# Mutating a minibinder against a Corynebacterium YbjN domain protein

The target is a YbjN domain-containing protein from Corynebacterium.

Target sequence: MTTDSNSATIPTPKPIPVTIDRISLIMKEFGIDLSIADEQGTGSQVASANLNGHHVMFAVIGSVLIVRADRATEMPVSDGNPAWHLACNQVNCFNFAAKAVVVDRTDNIVIRAEKDVPIAAGLNDIQLSAMLKNAIDHVLAIQDAVANAGKEIG

Starting binder sequence: GVEDLLTDKEKDLVDDLIDEVKEMKEETPDDEESLKKLKTKAYMYFFDIFLLDGRDPNSEDFKKIQKYVMKKAEEVIYQ

Co-folded model of the target and the binder:
């Protein structure tokens, strides 16, 4: 119960469920067209786009929105070089807004920045727009921080 | 066919995705909400392998591949 109904001076727009369709509409207002994975709408789940050289993905799973920015490096996983792992660790030590990890699903090391947002209570359009901008800014900033840390370590 | 759009590496990745979905299905309750979550995880895995492999998510080839792969995954999820 997070309404401000105890404040009779300011009516607050009602929060509604967060869906990939709503996210897609707001991202289009930001100038970004998302590719939606499930067009049937049976529990809108995943959408993605390229943004500033990063693969950005939105996934609604249960009561959580996952916002990711992934960047493939040119360093093969087979090199066994820990530079990117150490870069992620360094950035994570000083950042509370999102996390950075190494992902090795392909032949090259991928850096993943991820922010998980609780959405069970819903968000109105103003709240959702602000949250999306904030989450995207955080995951892209983490990617920049990891890239800079990796240059210093490697 | 759609299989002609896939590289040999991508065909192997599709097989891995389907095997992972089968393993997750065995541990997934049969209720509608749990199966929707499993479907979402399958879509996330699909994006991990095909977009990180360098494909354009707005291309027609990607959309065809997505429909093909996700149809196979949904057959496992929903019997």
């Amino acid at each position: 119960m997070t309404t401000d109904s105890n404040s009779a001076t300011i009516p607050t727009p009602k929060p509604i469920p967060v869906t990939i369709d709503r996210i897609s509409l707001i991202m289009k207002e930001f100038g970004i067209d998302l590719s939606i994975a499930d067009e049937q709408g049976t529990g809108s789940q995943v959408a993605s786009a390229n943004l500033n050289g990063h693969h950005v993905m939105f996934a609604v799973i249960g009561s959580v929105l996952i916002v990711r920015a992934d960047r493939a490096t040119e360093m093969p996983v087979s090199d066994g070089n820990p530079a990117w792992h150490l870069a992620c660790n360094q950035v994570n030590c000083f950042n509370f807004a999102a996390k950075a990890v190494v992902v090795d699903r392909t032949d090259n090391i991928v850096i993943r920045a991820e922010k998980d947002v609780p959405i069970a209570a819903g968000l109105n359009d103003i709240q959702l727009s602000a949250m999306l901008k904030n989450a995207i800014d955080h995951v892209l900033a983490i990617q920049d921080a990891v890239a800079n840390a990796g240059k210093e370590i490697g | 066919g759609v299989e002609d759009l896939l590289t040999d590496k991508e065909k192997d990745l599709v097989d891995d995705l389907i095997d992972e979905v089968k393993e997750m299905k065995e541990e997934t309750p049969d209720d509608e909400e749990s199966l929707k979550k499993l479907k979402t995880k399958a879509y996330m895995y699909f994006f991990d392998i095909f977009l990180l492999d360098g494909r354009d998510p707005n291309s027609e080839d990607f959309k065809k591949i997505q429909k093909y792969v996700m149809k196979k995954a949904e057959e496992v999820i929903y019997q």

All structures and binding effects here are computed, and would need experiments to confirm them.

## 1. K37G and L52G

The first mutant strips two side chains from the binder's second helix: Lys37, which rests against the target's Ile61, and Leu52, which meets its Val110. It would seem that the pair leaves predicted affinity about where it was, so the starting design remains the parent sequence.

Gly37 has no lasting contact, and Gly52 only grazes the target's Thr106 and Val110. New packing elsewhere, including binder Met44 against target Ile66, may compensate.

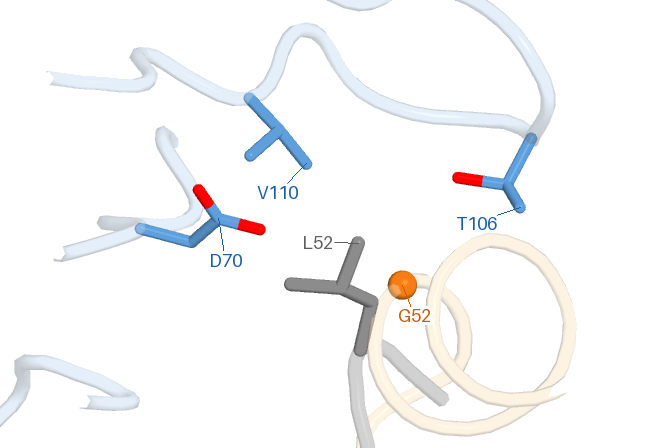
L52G, with the old side chain in gray, the new residue in orange, and the target's Asp70, Thr106 and Val110 in blue. These views use one predicted model apiece and draw its polar contacts as dashes; only those that persist from model to model count as bonds in the text.

## 2. D48W

The binder's Asp48, on helix 2, forms salt bridges with the target's Arg68, Arg105 and Arg112, while lying near its like-charged Asp70. With D48W, the predicted affinity of the binder falls.

The mutant cannot be placed reliably on the target, so its contacts are unknown. A bulky, neutral tryptophan probably makes a poor partner for clustered arginines.

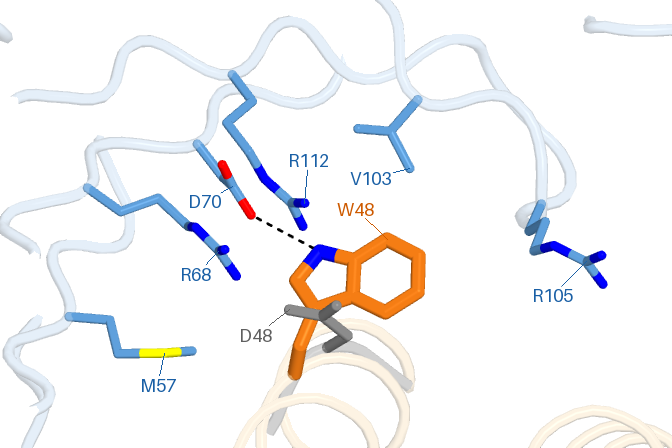
D48W among the target's Arg68, Asp70, Arg105 and Arg112.

## 3. D48Y

Tyrosine now replaces the same arginine-facing aspartate. Variant D48Y has lower computed affinity than the parent sequence, so the binder keeps Asp48.

Again there is no trustworthy bound structure. Tyrosine's hydroxyl can form hydrogen bonds, but apparently cannot stand in for a compact negative charge.

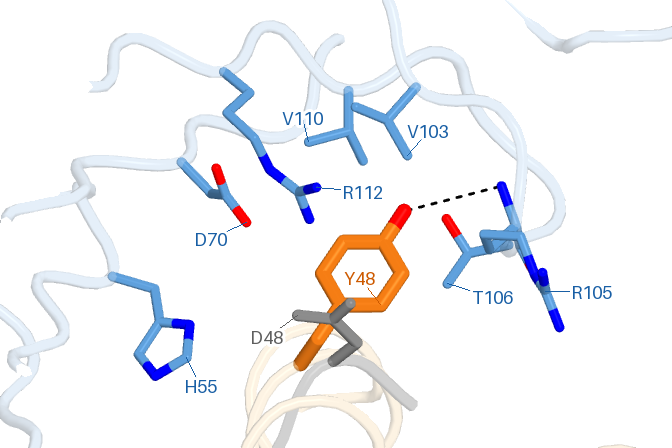
D48Y with the target's His55, Asp70, Arg105 and Arg112.

## 4. L51V

The binder's Leu51, a turn further along helix 2, leans on the target's His55. It would seem that L51V leaves predicted affinity higher, and this mutant becomes the parent sequence.

Val51 still meets His55, now joined by binder Phe47, and binder Asn58 gains a hydrogen bond to target Ser35. Some contacts lapse, including the salt bridge to target Arg68. The shorter side chain may let the helix settle differently.

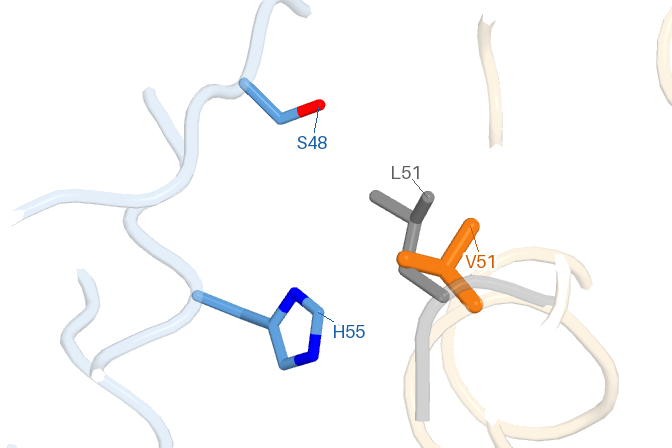
L51V beside the target's Ser48 and His55.

## 5. K39R

In this parent sequence, Lys39 on binder helix 2 has no regular partner on the target. With K39R, modelled affinity rises, and the mutation is carried forward.

Arg39 forms a salt bridge with the target's Asp38. Its broad guanidinium group may reach that carboxylate more easily than lysine's amine does.

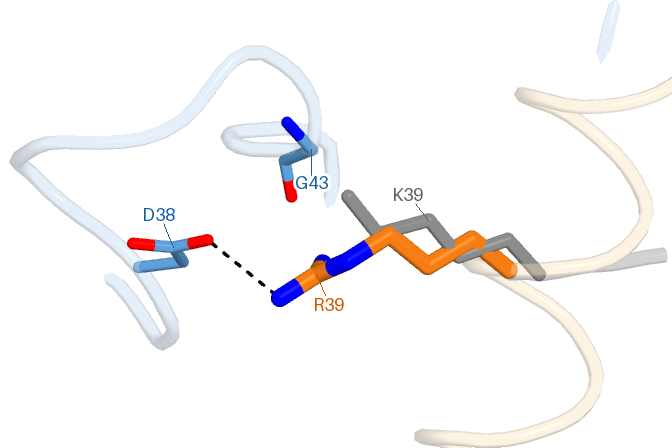
K39R near the target's Asp38 and Gly43.

## 6. P57E

Pro57 sits in the binder loop after helix 2, currently without a persistent target contact. Variant P57E is predicted to bind about as well as the parent sequence, which stays unchanged.

Glu57 hydrogen-bonds to the target's Ser48. The cost of drawing a charged group out of water may cancel that gain.

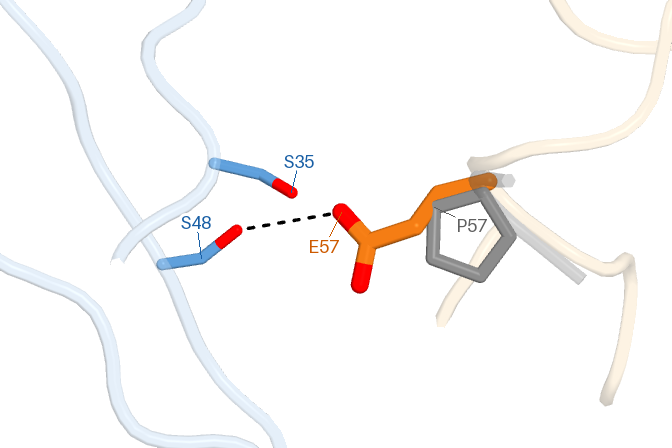
P57E alongside the target's Ser35 and Ser48.

## 7. D53M

Asp53, late in binder helix 2, touches the target's Thr106 and hydrogen-bonds to the backbone of its Asp107, bringing two negative charges close together. It would seem that D53M leaves predicted affinity far lower.

Met53 keeps only the Thr106 contact. The charge repulsion is gone, but so is the hydrogen bond, which suggests that this spot needs a polar partner.

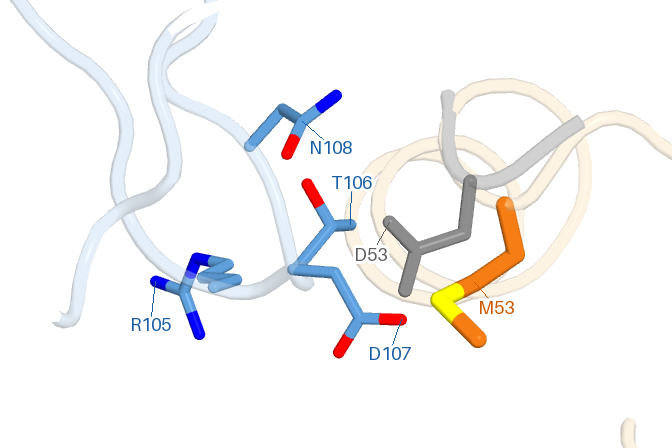
D53M by the target loop from Arg105 to Asn108.

## 8. D53N

The same aspartate, facing the target's Thr106 and Asp107, now becomes asparagine. With D53N, the binder's computed affinity rises, and the mutation joins L51V and K39R in the parent sequence.

Asn53 preserves the backbone hydrogen bond and nestles against both target residues. A neutral amide of nearly the same shape probably removes the repulsion while keeping what methionine gives up.

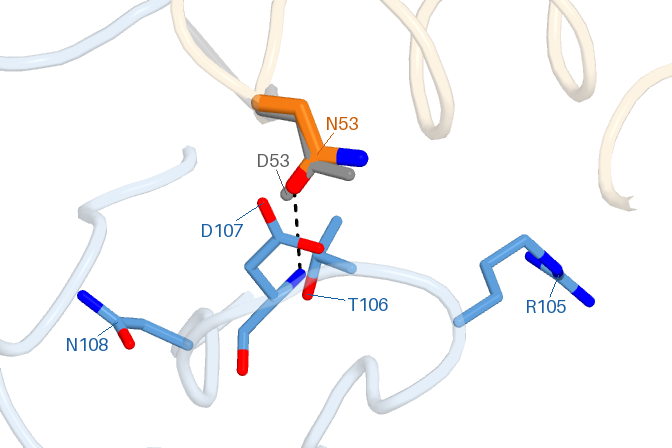
D53N with the target's Arg105, Thr106, Asp107 and Asn108.

## 9. E33D and Q66M

The binder's Glu33, on helix 2, just brushes the target's Gly62, and its Gln66, on helix 3, skims the target's Asp38. The variant with E33D and Q66M has much lower predicted affinity than the parent sequence.

Neither new residue holds a contact. Elsewhere, packing on the target's Gln45 and Arg105 thins out while new salt bridges appear. These shifts do not explain so large a drop, and neither mutation can be singled out.

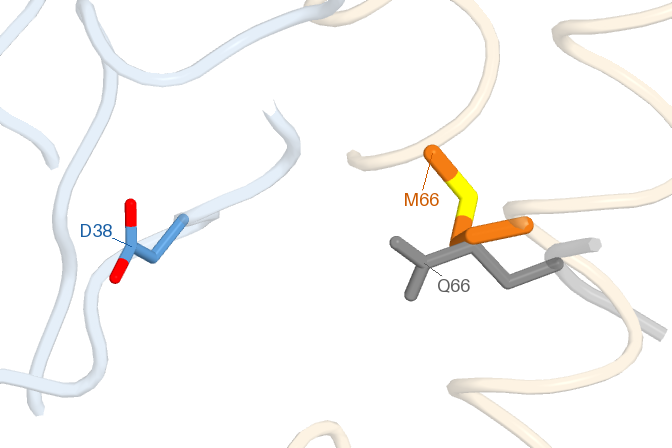
Q66M near the target's Asp38.

## 10. K9Y and Y43F

Lys9, on binder helix 1, forms a salt bridge with the target's Asp107, while Tyr43, on helix 2, covers the target's Ala37 and Val46. With K9Y and Y43F, expected affinity falls sharply.

Phe43 retains that packing and adds target Glu39, but Tyr9 merely grazes target Arg105, which also loses its salt bridge to binder Asp48. Lost charge pairing is a plausible cause, though the missing hydroxyl at position 43 could also matter.

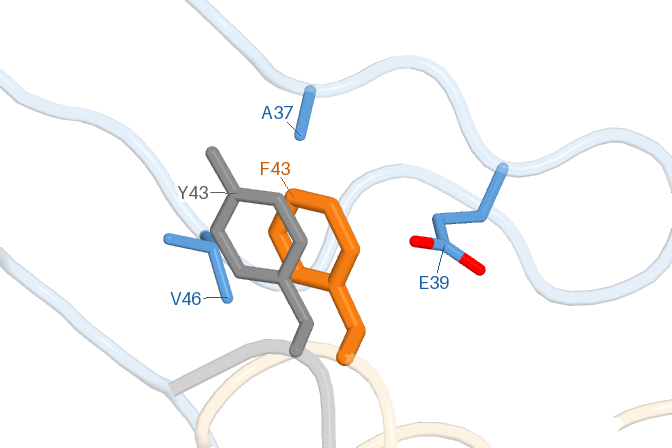
Y43F with the target's Ala37, Glu39 and Val46.

## 11. K36R and D48L

On binder helix 2, Lys36 lies against the target's Gln45, and Asp48 pairs with the target's Arg105 and Arg112. The variant combining K36R and D48L is predicted to bind far more weakly than the parent sequence.

No dependable bound arrangement emerges. Losing the aspartate is the likelier cause, given D48W and D48Y, but K36R may contribute.

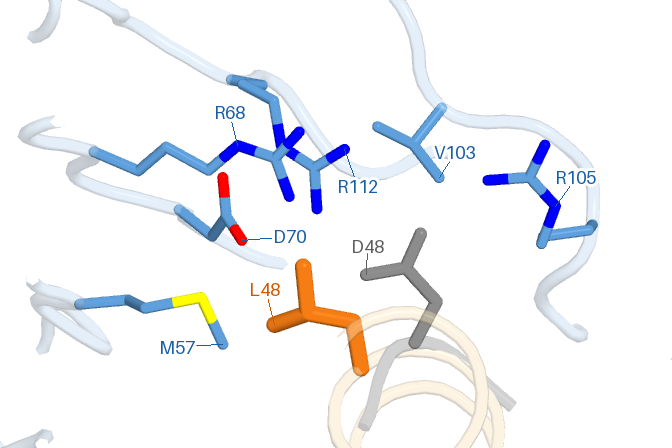
D48L, laid onto the earlier design's pose, among the target's Arg68, Arg105 and Arg112.

## 12. Y43L

Here the binder's Tyr43, over the target's Ala37 and Val46, changes alone. It would seem that Y43L leaves modelled affinity lower.

Leu43 reaches both of those residues, but binder Ile49 parts from target Arg105, and binder Asn53 loses its hydrogen bond to target Asp107. The tyrosine may help seat the whole helix.

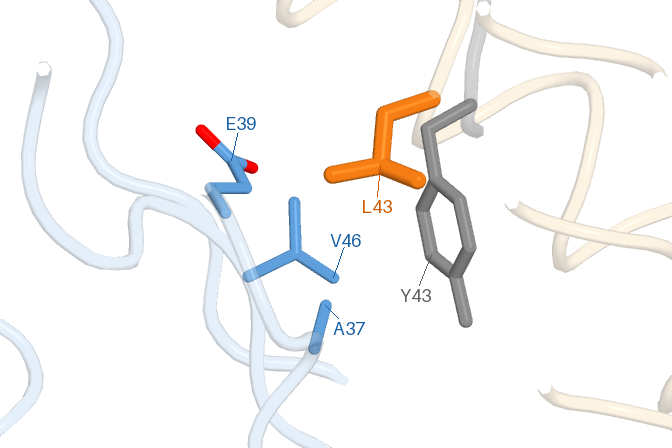
Y43L beside the target's Ala37, Glu39 and Val46.

## 13. Y43I and I49V

This mutant replaces the same tyrosine and shortens Ile49, a helix 2 residue that touches the target's Arg105. With Y43I and I49V, predicted affinity falls.

Ile43 keeps target Val46 but misses Ala37, and Val49 makes no sustained contact. Both smaller side chains cover less of the target, so either could be responsible.

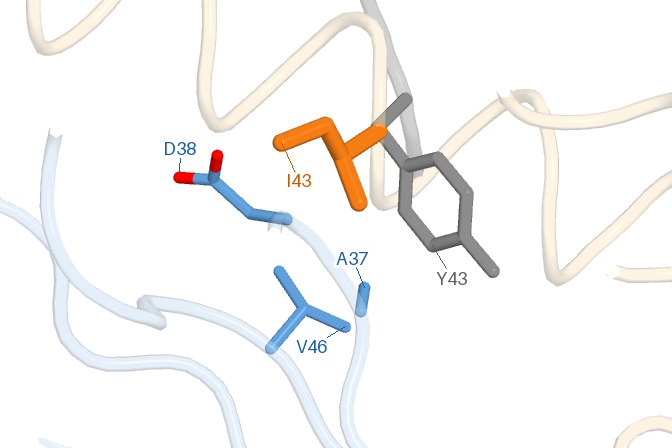
Y43I near the target's Ala37, Asp38 and Val46.

## 14. Y43T

Small, polar threonine now takes the binder tyrosine's place over the target's Ala37 and Val46. Variant Y43T has lower computed affinity than the parent sequence, so Tyr43 stays.

Thr43 reaches only Val46, and the same distant contacts lapse as with Y43L. Neither a small hydroxyl-bearing side chain nor an aliphatic one appears to substitute for tyrosine.

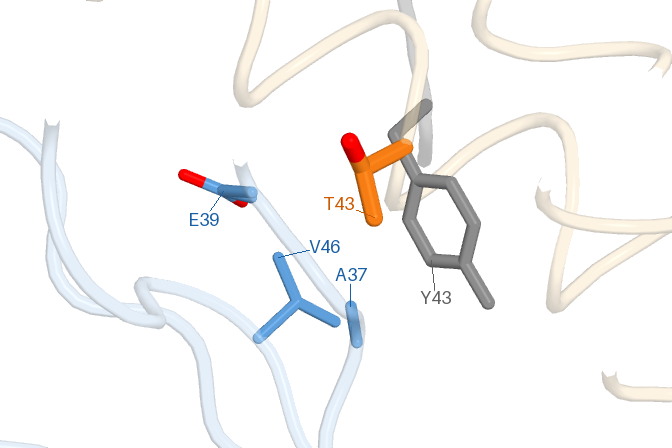
Y43T alongside the target's Ala37, Glu39 and Val46.

## 15. R39T and Y45L

In the current parent sequence, Arg39 only skims the target's Asp38 and Gln40, while Tyr45, also on helix 2, rests on the target's Arg105. It would seem that R39T and Y45L together leave predicted affinity higher, and both are kept.

Thr39 lightly touches target Glu39, and Leu45 scarcely reaches Arg105. However, binder Glu20 gains a salt bridge to that arginine, and the binder's Tyr43 and Met44 gain packing on the target's Asp38 and Val46, respectively, as a few other contacts fade. The benefit may be indirect and cannot be assigned to either mutation. With its earlier salt bridge already gone, Arg39 perhaps has little left to offer.

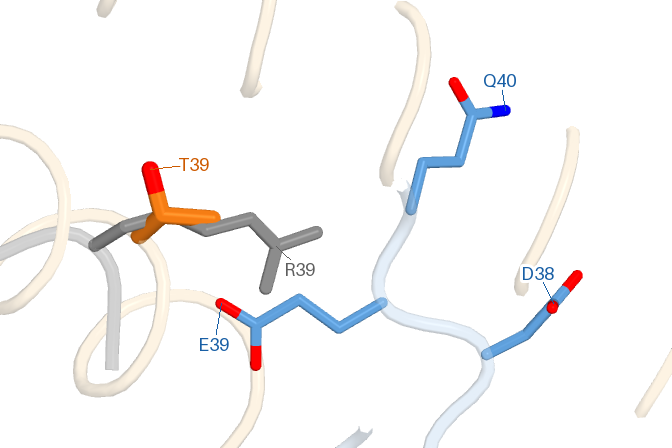
R39T by the target's Asp38, Glu39 and Gln40.

## 16. F62D

Phe62, on binder helix 3, makes only glancing contact with the target's Ser35. With F62D, expected affinity drops steeply.

Asp62 has no stable target partner, and the packing just gained by the binder's Tyr43 and Met44 disappears. The phenylalanine may support the binder's own fold, a job that a charged side chain would do poorly.

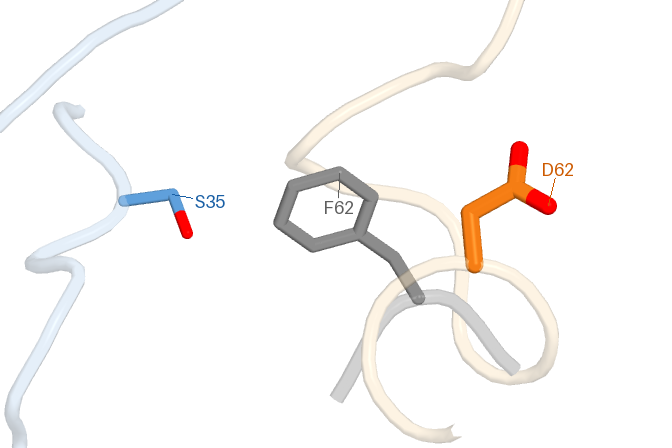
F62D near the target's Ser35.

## 17. F47D

Phe47, on binder helix 2, lies across the target's Ser35, Ala37 and Ser48. Variant F47D is predicted to bind less tightly than the parent sequence.

Asp47 hydrogen-bonds to the target's Ser48 and His55 and touches its Met57. Those bonds probably fail to repay the cost of removing a broad ring and partly burying a charge.

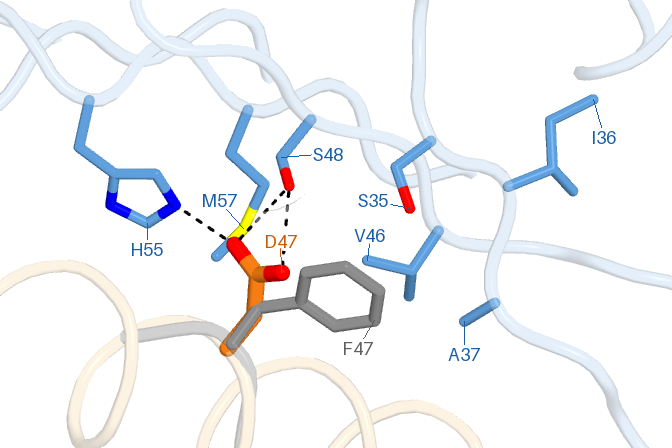
F47D among the target's Ser35, Ala37, Ser48, His55 and Met57.

## 18. L52Y

The binder's Leu52 now sits among the target's His55, Asp70 and Arg105. It would seem that L52Y leaves computed affinity much lower.

Tyr52 keeps those neighbours, adds target Val110 and hydrogen-bonds to Asp70, while binder Asn53 loses touch with target Thr106. The contacts alone do not explain the drop. Crowding is possible, and would fit the earlier tolerance of glycine here alongside K37G.

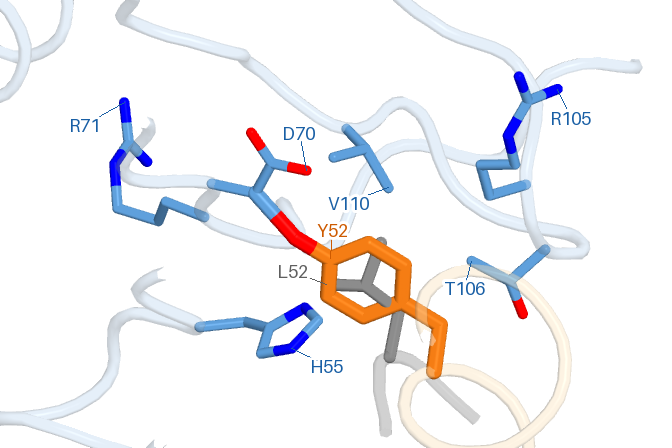
L52Y with the target's His55, Asp70, Arg105 and Val110.

## 19. V51L

This mutation returns the binder's Val51, which touches the target's His55, to leucine. With V51L, predicted affinity falls a long way, so valine stays.

Leu51 still meets His55 and adds a hydrogen bond to it through its own backbone. The contacts offer no clear reason, but the result agrees with mutant 4: the shorter side chain seems to fit better.

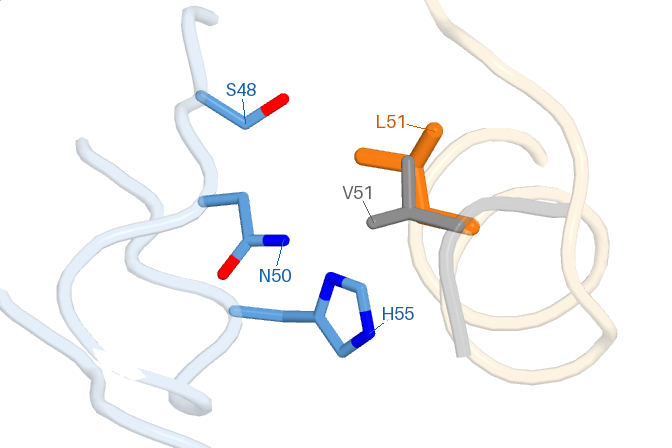
V51L beside the target's Ser48, Asn50 and His55.

## What the predictions favor

The best design overall is mutant 15, which differs from the start by K39T, Y45L, L51V and D53N. Its predicted affinity is far higher, and its interface is modelled with confidence.

Final binder sequence: GVEDLLTDKEKDLVDDLIDEVKEMKEETPDDEESLKKLTTKAYMLFFDIFVLNGRDPNSEDFKKIQKYVMKKAEEVIYQ

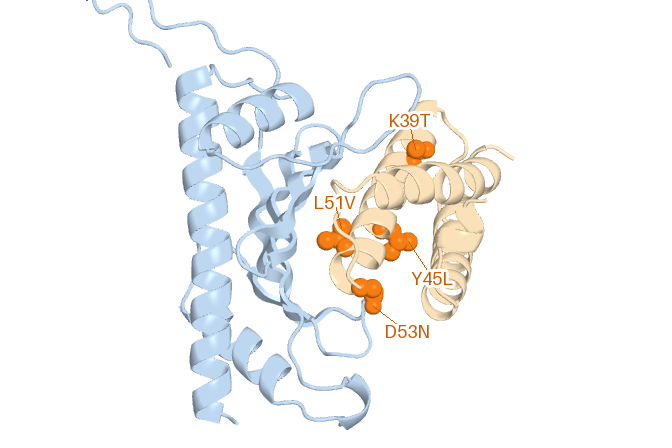
The whole final complex, with the target in pale blue, the binder in pale orange and the side chains that differ from the start as orange spheres.

Binder helix 2 carries most of the interface. The predictions favor tyrosine at position 43, which covers the target's Ala37 and Val46 and hydrogen-bonds to its Asp38 backbone, and phenylalanine at 47, over the target's Ser35, Ala37 and Ser48. Binder Met44, never varied, lies on the target's hydrophobic strand residues Val46, Met57, Ala59 and Ile61.

Charge matching looks just as important. The models favor binder Asp48 facing the target's Arg68, Arg105 and Arg112, supported from helix 1 by Glu20 pairing with target Arg105 and Lys9 with target Asp107. At binder position 53 they prefer neutral asparagine, which bonds to the backbone of that target loop, at Arg105 in the final complex.

Elsewhere on the binder, they favor compact valine at 51, leucine over tyrosine at 52, and keeping Phe62 despite its slight contact. They argue against hydrophobic replacements at 48 or 53, smaller side chains at 43, and aspartate at 47 or 62. An extra hydrogen bond alone is a poor guide here, since the mutants that add one through positions 47, 52 and 57 gain no predicted affinity.